The target is N6-methyl-AMP deaminase from a jawed vertebrate: MEAGQQWPGKTDFYLQLPKVELHAHLNGSISSSTMKKLIAKKPHLNVHGHMTMIDKGKKRTLQECFQMFQVIHQLTTSAEDILMVTKDVIKEFADDGVKYLELRSTPREENATGMTRKTYVESVLEGIKQCKQENLDIDVRYLMAIDRRGGPTIARETVELAKEFFLSTENTVLGLDLSGDPTIGQAKDFLEPLLEAKKAGLKLALHLAEIPNREKETELLLGLLPDRIGHGTFLSASEAGAPDQVDFVRQHQIPLDR

The starting binder is a nanobody, numbered sequentially like the target: QVQLVESGGGLVQAGGSLRLSCAASGFTFSNYIVAWFRRAPGKEREFVAAIIVSADVTFYTDSVKGRFTISRDHAKNTVSLQMNSLRPEDTAVYYCAALSDSGSYVDLLEADYWGQGTRVTVSA

Modelled complex:
Amino acid sequence: MEAGQQWPGKTDFYLQLPKVELHAHLNGSISSSTMKKLIAKKPHLNVHGHMTMIDKGKKRTLQECFQMFQVIHQLTTSAEDILMVTKDVIKEFADDGVKYLELRSTPREENATGMTRKTYVESVLEGIKQCKQENLDIDVRYLMAIDRRGGPTIARETVELAKEFFLSTENTVLGLDLSGDPTIGQAKDFLEPLLEAKKAGLKLALHLAEIPNREKETELLLGLLPDRIGHGTFLSASEAGAPDQVDFVRQHQIPLDR
Amino acid sequence: QVQLVESGGGLVQAGGSLRLSCAASGFTFSNYIVAWFRRAPGKEREFVAAIIVSADVTFYTDSVKGRFTISRDHAKNTVSLQMNSLRPEDTAVYYCAALSDSGSYVDLLEADYWGQGTRVTVSA
């Protein structure tokens, strides 16, 4: 009877191996425990009906994924929220035996709380720093995602922010991620800022969707010689294409390598 | 056909050095995690070192930190393990493994490719 002495999953050999997580999005990695903390701080939000959508391992429709994304954005509105979420996510990966974590997110602003893109990034980096100071046995790097919907101006601003913190955080900022709907904007508008980032020592990760008749855009971006090429499915919804939404759906609707 | 081939093993005295090499054919390491494992006689396989090629980030098991260095040669499509200050307990068959870095969770036990191994013997 193989089940009598069989371990759940792999043997002692598996338990001794370092785990590596390379595709974790901050928002997509929030546990139900952390969600409960956020909800308790914001009792005025009517989000309790969505708690079953955040249960780990539950397969979800595309509409349910968008609803979860909206709830998470309503709950993570201040620099304090981002700091707490970042620390909780890192600790939970460390508790699961992850030894190397690449954490990514799209810097954003929330006027109501005064959070800027810069203070967003500072809160993520502070969370990573505090986990290191607590001697968690995990090496964490941060990737800043560029949303194509923000155009070349936001791309340049994001690259400059990444360069600033790359220098000041001893390479905790690893690089940049360009994801989202390739039909929004033109790839040529992102080539200069991305090339400048690569020259500065930042790594480039490109998540390319297979979209009919967009081979020239893909070829232009691949000409940057990116350090990593992710594979993803293009979402066809008219508002879709945000990197956070694509990654969120991937993590919660169709798990990779399952 | 896709293969990983290790080389550079041999017999060396304690305190000596060896350089292992892992060459890939049929694919490139660009989007891979490349790891070295070892198995001593009568023991379980043990993780030694890994490089996340796309991030140029390395990590090591505690017993080899400061003595072993993993690196890659992009032009030759190889990953190397420089082993210095060798000890008799480093005696093992050393295996190279490669796992695609495209998944959301990376499990080195489910590596796409494994080499046949190269023997390292460290005499007292």

The site centers on a target strand, Lys19 to Glu21, and its flanking loops, which carry Leu17, Pro18, Leu22 and His23. The binder's CDR3 runs along this stretch, while CDR2 meets target Tyr100, Leu174 and Arg228. All structures and binding effects described here are predicted, and none is measured. Each variant is built from and compared with the reference, the best design so far.

The first variant, V57I with S104D, ranks worse than the starting design. Binder Val57 in CDR2 rests on target Tyr100, and binder Ser104 in CDR3 grazes target Glu21, Leu22 and His23. An aspartate there might repel Glu21, but the variant cannot be placed reliably on the target, so this remains conjecture.

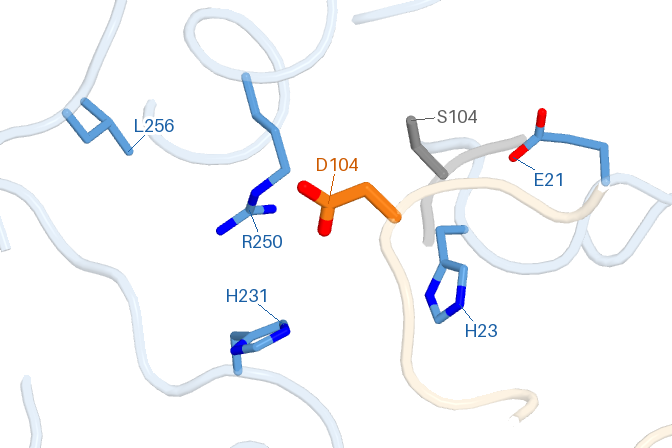
S104D near target Glu21 and His23, with the old side chain gray, the new one orange and target residues blue. Dashes in these pictures mark polar contacts in a single prediction; the text follows the consensus of the predictions, so the two can differ.

With N31D and E110D, computed binding goes down. Binder Asn31 in CDR1 hydrogen-bonds to the backbone of target Ile229, whereas binder Glu110 has no stable contact. Aspartate lacks the amide's hydrogen-bond donor, which may matter, though no dependable pose emerges.

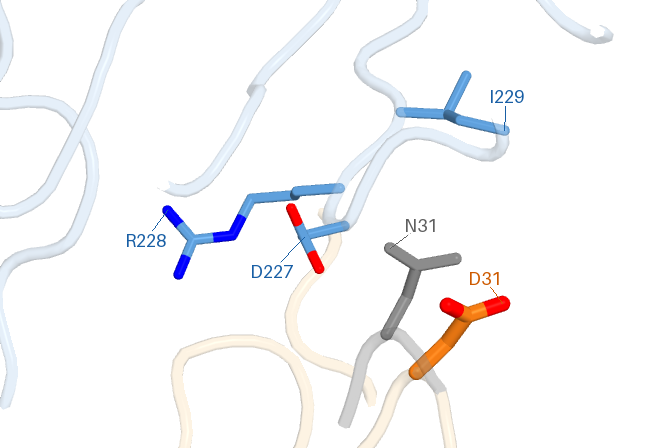
N31D beside target Asp227, Arg228 and Ile229.

The pair S30K and S54D ranks worse. Binder Ser30 brushes target Asp227, and binder Ser54 hydrogen-bonds to target Arg228. Both new charges look complementary, yet the variant's placement is too uncertain to show a salt bridge or explain the loss.

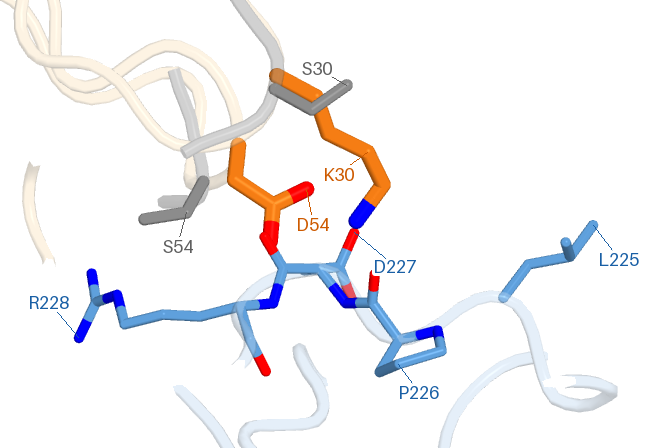
S54D and S30K laid onto the earlier design's pose, near target Asp227 and Arg228.

Y105H and V106I send computed binding sharply up, and this variant becomes the reference. In CDR3, Tyr105 lay against target Lys19; His105 instead touches target Glu21 and hydrogen-bonds to it. Binder Ile106 keeps valine's backbone bond to target Val20 and its contact with Leu22. The pose shifts, exchanging two bonds to target His23 for a backbone bond between binder Ser104 and target Leu22. A compact donor facing the glutamate plausibly helps CDR3 lie along the strand, although the two substitutions share the credit.

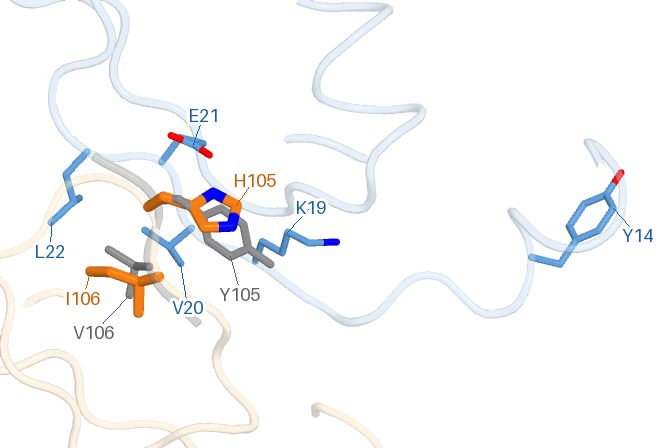
Y105H and V106I along target Lys19 to Leu22.

Combining I33D with I106V gives a far worse rank. Binder Ile33 in CDR1 contacts target Val20, and binder Ile106 contacts target Leu22. No trustworthy pose results, but burying aspartate against this nonpolar patch would probably be costly.

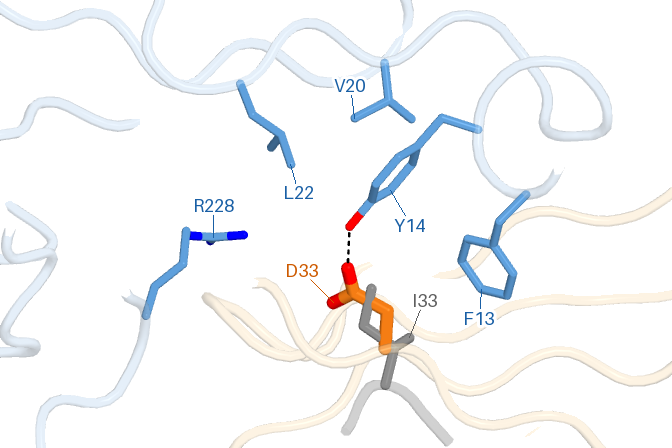
I33D near target Val20 and Leu22.

Under I52Y and F59V, computed binding goes down steeply. In the reference, both CDR2 residues lean on target Tyr100, and Phe59 also reaches target Val20 and Lys99. Enlarging one while shrinking the other may spoil their joint fit; the new arrangement cannot be modelled with confidence.

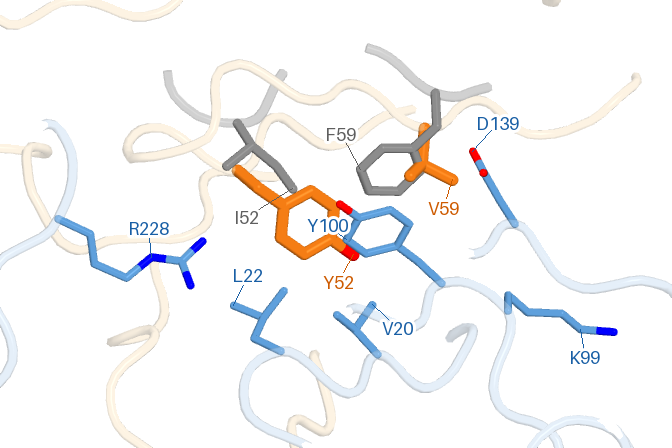
I52Y and F59V around target Val20, Lys99 and Tyr100.

V57T with L109S ranks better, and both substitutions pass into the new reference. Threonine has nearly the shape of valine, so binder Thr57 stays against target Tyr100 while adding a hydrogen bond to it. In CDR3, Ser109 settles onto target Leu17, which Leu109 only skimmed. Either change could account for the gain.

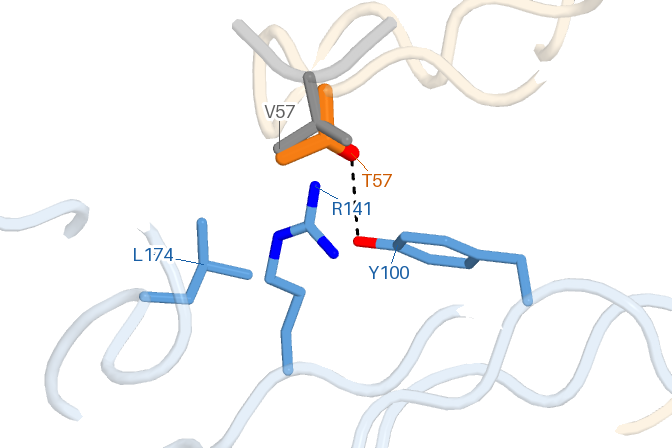
V57T beside target Tyr100, Arg141 and Leu174.

I33M and T57Y bring computed binding down. Binder Met33 preserves the contact with target Val20. Binder Tyr57 still touches target Tyr100 but hydrogen-bonds to Asp139 instead. The pose moves and binder Leu108 loses its backbone bond to target Pro18, suggesting that a new local bond can come at a price elsewhere.

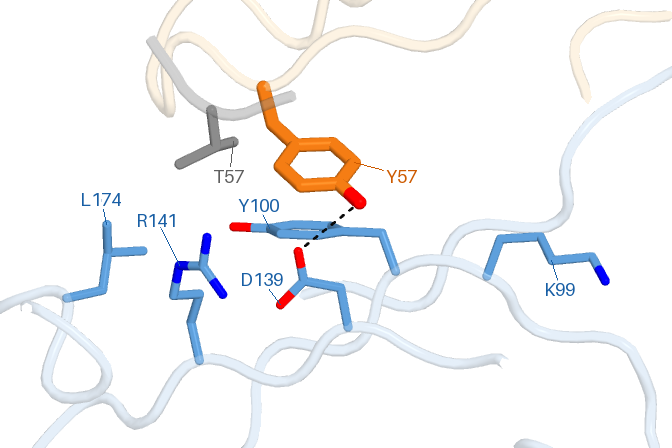
T57Y near target Tyr100 and Asp139.

The variant carrying N31I and H105Y ranks far worse. Binder position 31 has no lasting contact in either form. Binder Tyr105 leaves target Glu21 to lie on Lys19 and bond to Asp96. The binder shifts, and its Thr57 loses the hydrogen bond to target Tyr100. New CDR1 contacts apparently do not compensate.

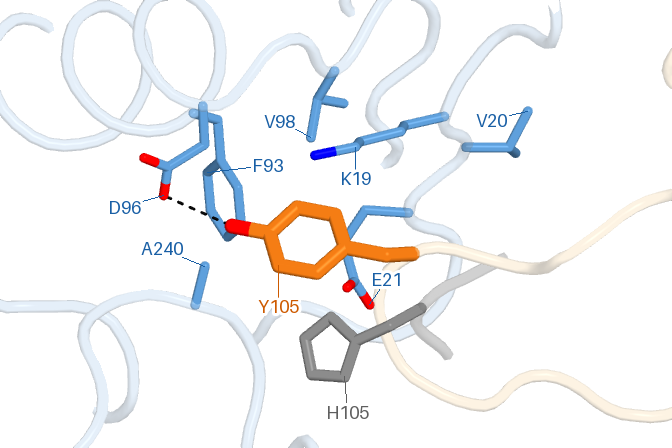
H105Y among target Lys19, Glu21 and Asp96.

When H105Y is paired with D107S, computed binding goes far down. Binder position 107 remains marginal. Binder Tyr105 gathers contacts with target Lys19, Phe93, Asp96 and Val98, and makes a backbone hydrogen bond to Glu21. In the altered pose, however, target Leu22 loses its bond to binder Ser104 and its packing with binder Ile106. Alignment with the strand seems to matter more than extra contacts.

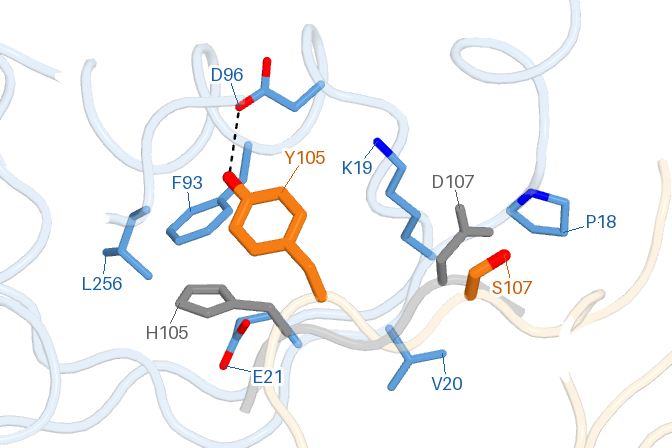
H105Y and D107S near target Pro18, Lys19, Glu21 and Asp96.

S104G together with H105Y ranks worse. Binder Gly104 retains the backbone bond to target Leu22, while binder Tyr105 touches target Glu21 but bonds to Asp96 instead. Binder Ile33 and Ser109 lose their packing. The overall pose holds, which may limit the damage.

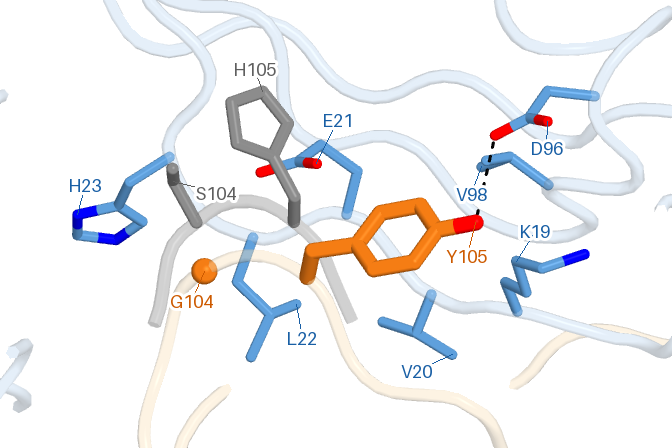
H105Y and S104G near target Glu21, Leu22 and Asp96.

For F29S with H105Y, the rank is far worse. Binder Ser29 reaches target Asp227, where Phe29 had no steady partner, and binder Tyr105 trades target Glu21 for Lys19. The binder moves and its Ser104 loses the bond to target Leu22, again suggesting a poorer fit along the strand.

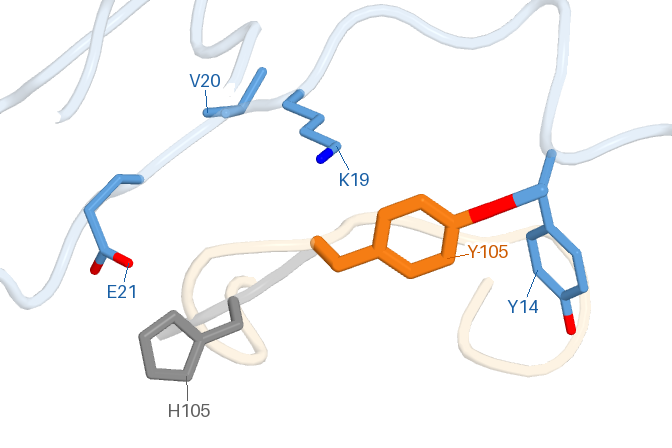
H105Y beside target Lys19, Val20 and Glu21.

Computed binding goes down with Y32P and H105Y. Binder Pro32 gains a contact with target Leu22 that Tyr32 lacked, but binder Tyr105 gives up target Glu21 for Lys19. As the pose changes, CDR2 loses its contact with target Leu174 and its hydrogen bond to Tyr100, probably outweighing the gains.

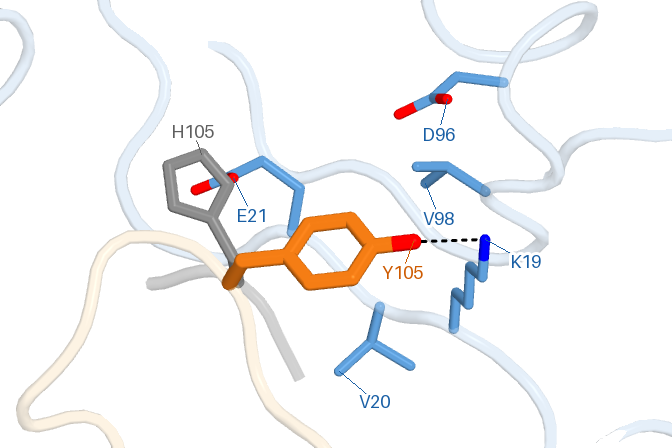
H105Y near target Lys19, Glu21 and Val98.

F59L and Y113Q leave the rank essentially unchanged, and neither is kept. Binder Leu59 holds on to target Tyr100 but drops Val20, Lys99 and Asp139, and binder position 113 loses a faint contact with target Ala3. The hydrogen bond from binder Thr57 also disappears, perhaps offset by a salt bridge from binder Asp101 to target Arg228.

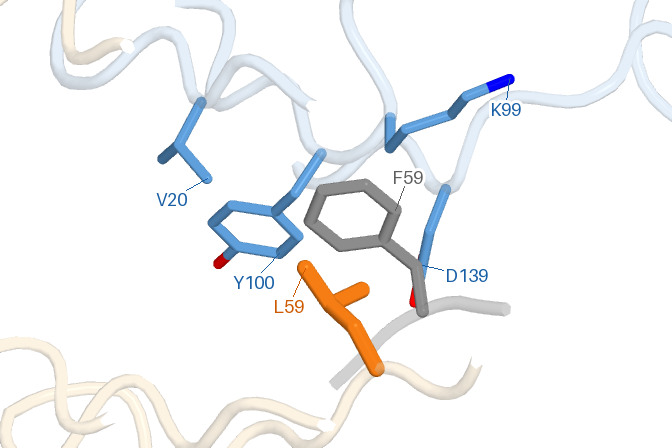
F59L among target Val20, Lys99, Tyr100 and Asp139.

S104F and L108V drive computed binding sharply down. Binder Phe104 rests on target His23 and forfeits serine's backbone bond to Leu22. Binder Val108 stays bonded to target Pro18 but no longer reaches Val20. Too much bulk at one end of this CDR3 segment and too little at the other may both contribute.

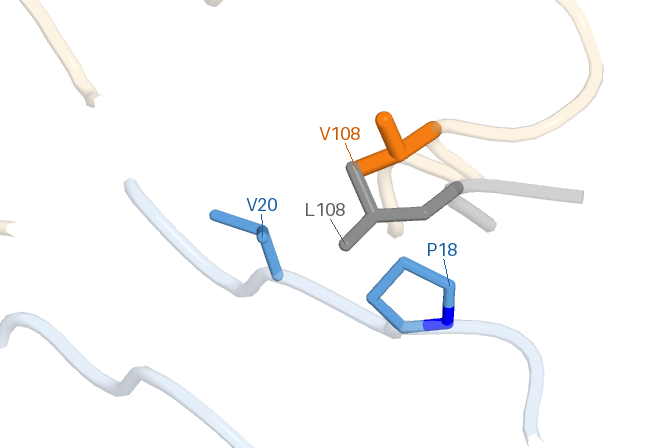
L108V beside target Pro18 and Val20.

A variant with S104G and D107Q ranks worse. Binder Gly104 keeps the bond to target Leu22, and binder Gln107 sits more closely on target Lys19 than aspartate did. Yet binder Ile33 and Ser109 lose touch with target Val20 and Leu17, as in the earlier glycine variant. Added loop flexibility is a possible cause.

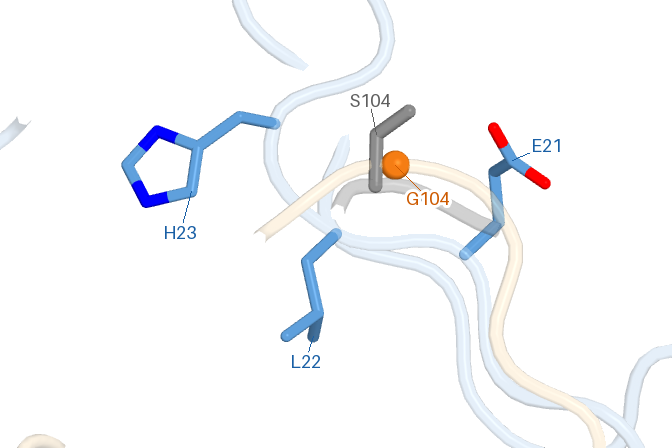
S104G near target Glu21, Leu22 and His23.

With I106M and L108F, the design ranks far worse. Binder Met106 maintains the backbone bond to target Val20 and contacts both Val20 and Leu22. Binder Phe108, however, loses leucine's bond to target Pro18 and its close packing, and neighboring Ser109 comes off target Leu17. The ring is probably too bulky for this position.

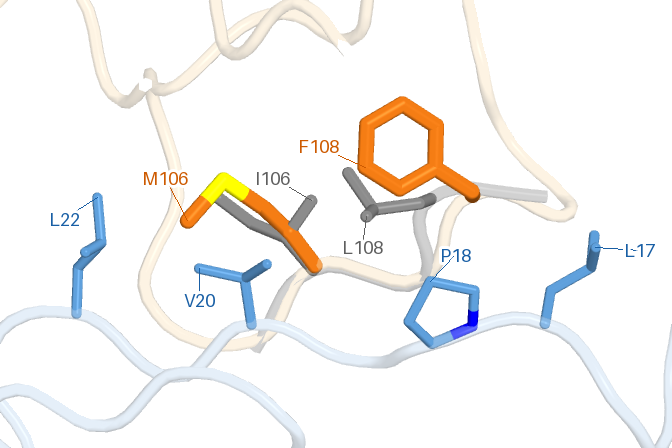
I106M and L108F along target Leu17, Pro18, Val20 and Leu22.

The best design carries V57T, Y105H, V106I and L109S. It ranks far better than the start, and its interface is predicted with moderate confidence. Its sequence is: QVQLVESGGGLVQAGGSLRLSCAASGFTFSNYIVAWFRRAPGKEREFVAAIIVSADTTFYTDSVKGRFTISRDHAKNTVSLQMNSLRPEDTAVYYCAALSDSGSHIDLSEADYWGQGTRVTVSA

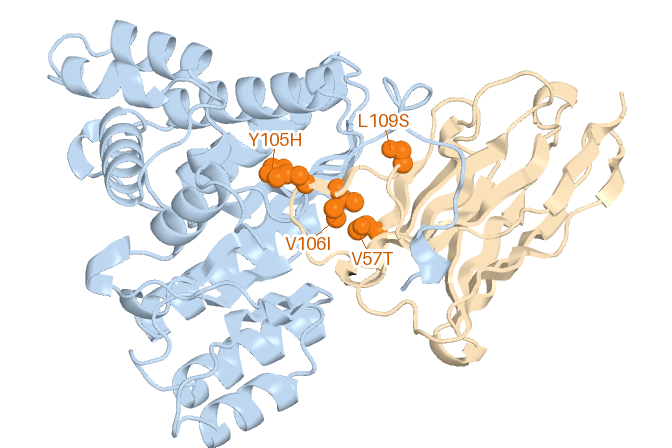
The whole final complex, with the target pale blue, the binder pale orange and side chains that differ from the start as orange spheres.

Against this target, the predictions favor a CDR3 that pairs with the target backbone, joining binder Ser104, Ile106 and Leu108 to target Leu22, Val20 and Pro18, respectively. They favor histidine at binder position 105, bonded to target Glu21, with branched aliphatic side chains at 106 and 108 and a small serine accommodated at 109. Elsewhere on the binder, nonpolar Ile33 covers target Val20, and Ser54 bonds to target Arg228. Binder Ile52, Thr57 and Phe59 surround target Tyr100 with packing and a hydroxyl group, and leucine appears tolerable at 59.

The predictions disfavor tyrosine at binder position 105, which accompanies a loss every time it returns. They also argue against glycine, aspartate or phenylalanine at 104, a shorter or aromatic residue at 108, tyrosine at 52 or 57, and aspartate at 33 or 54. Because substitutions come in pairs, each single-position preference is an inference. The broader pattern is that side chains compatible with the backbone pairing fare better than those that add contacts at its expense.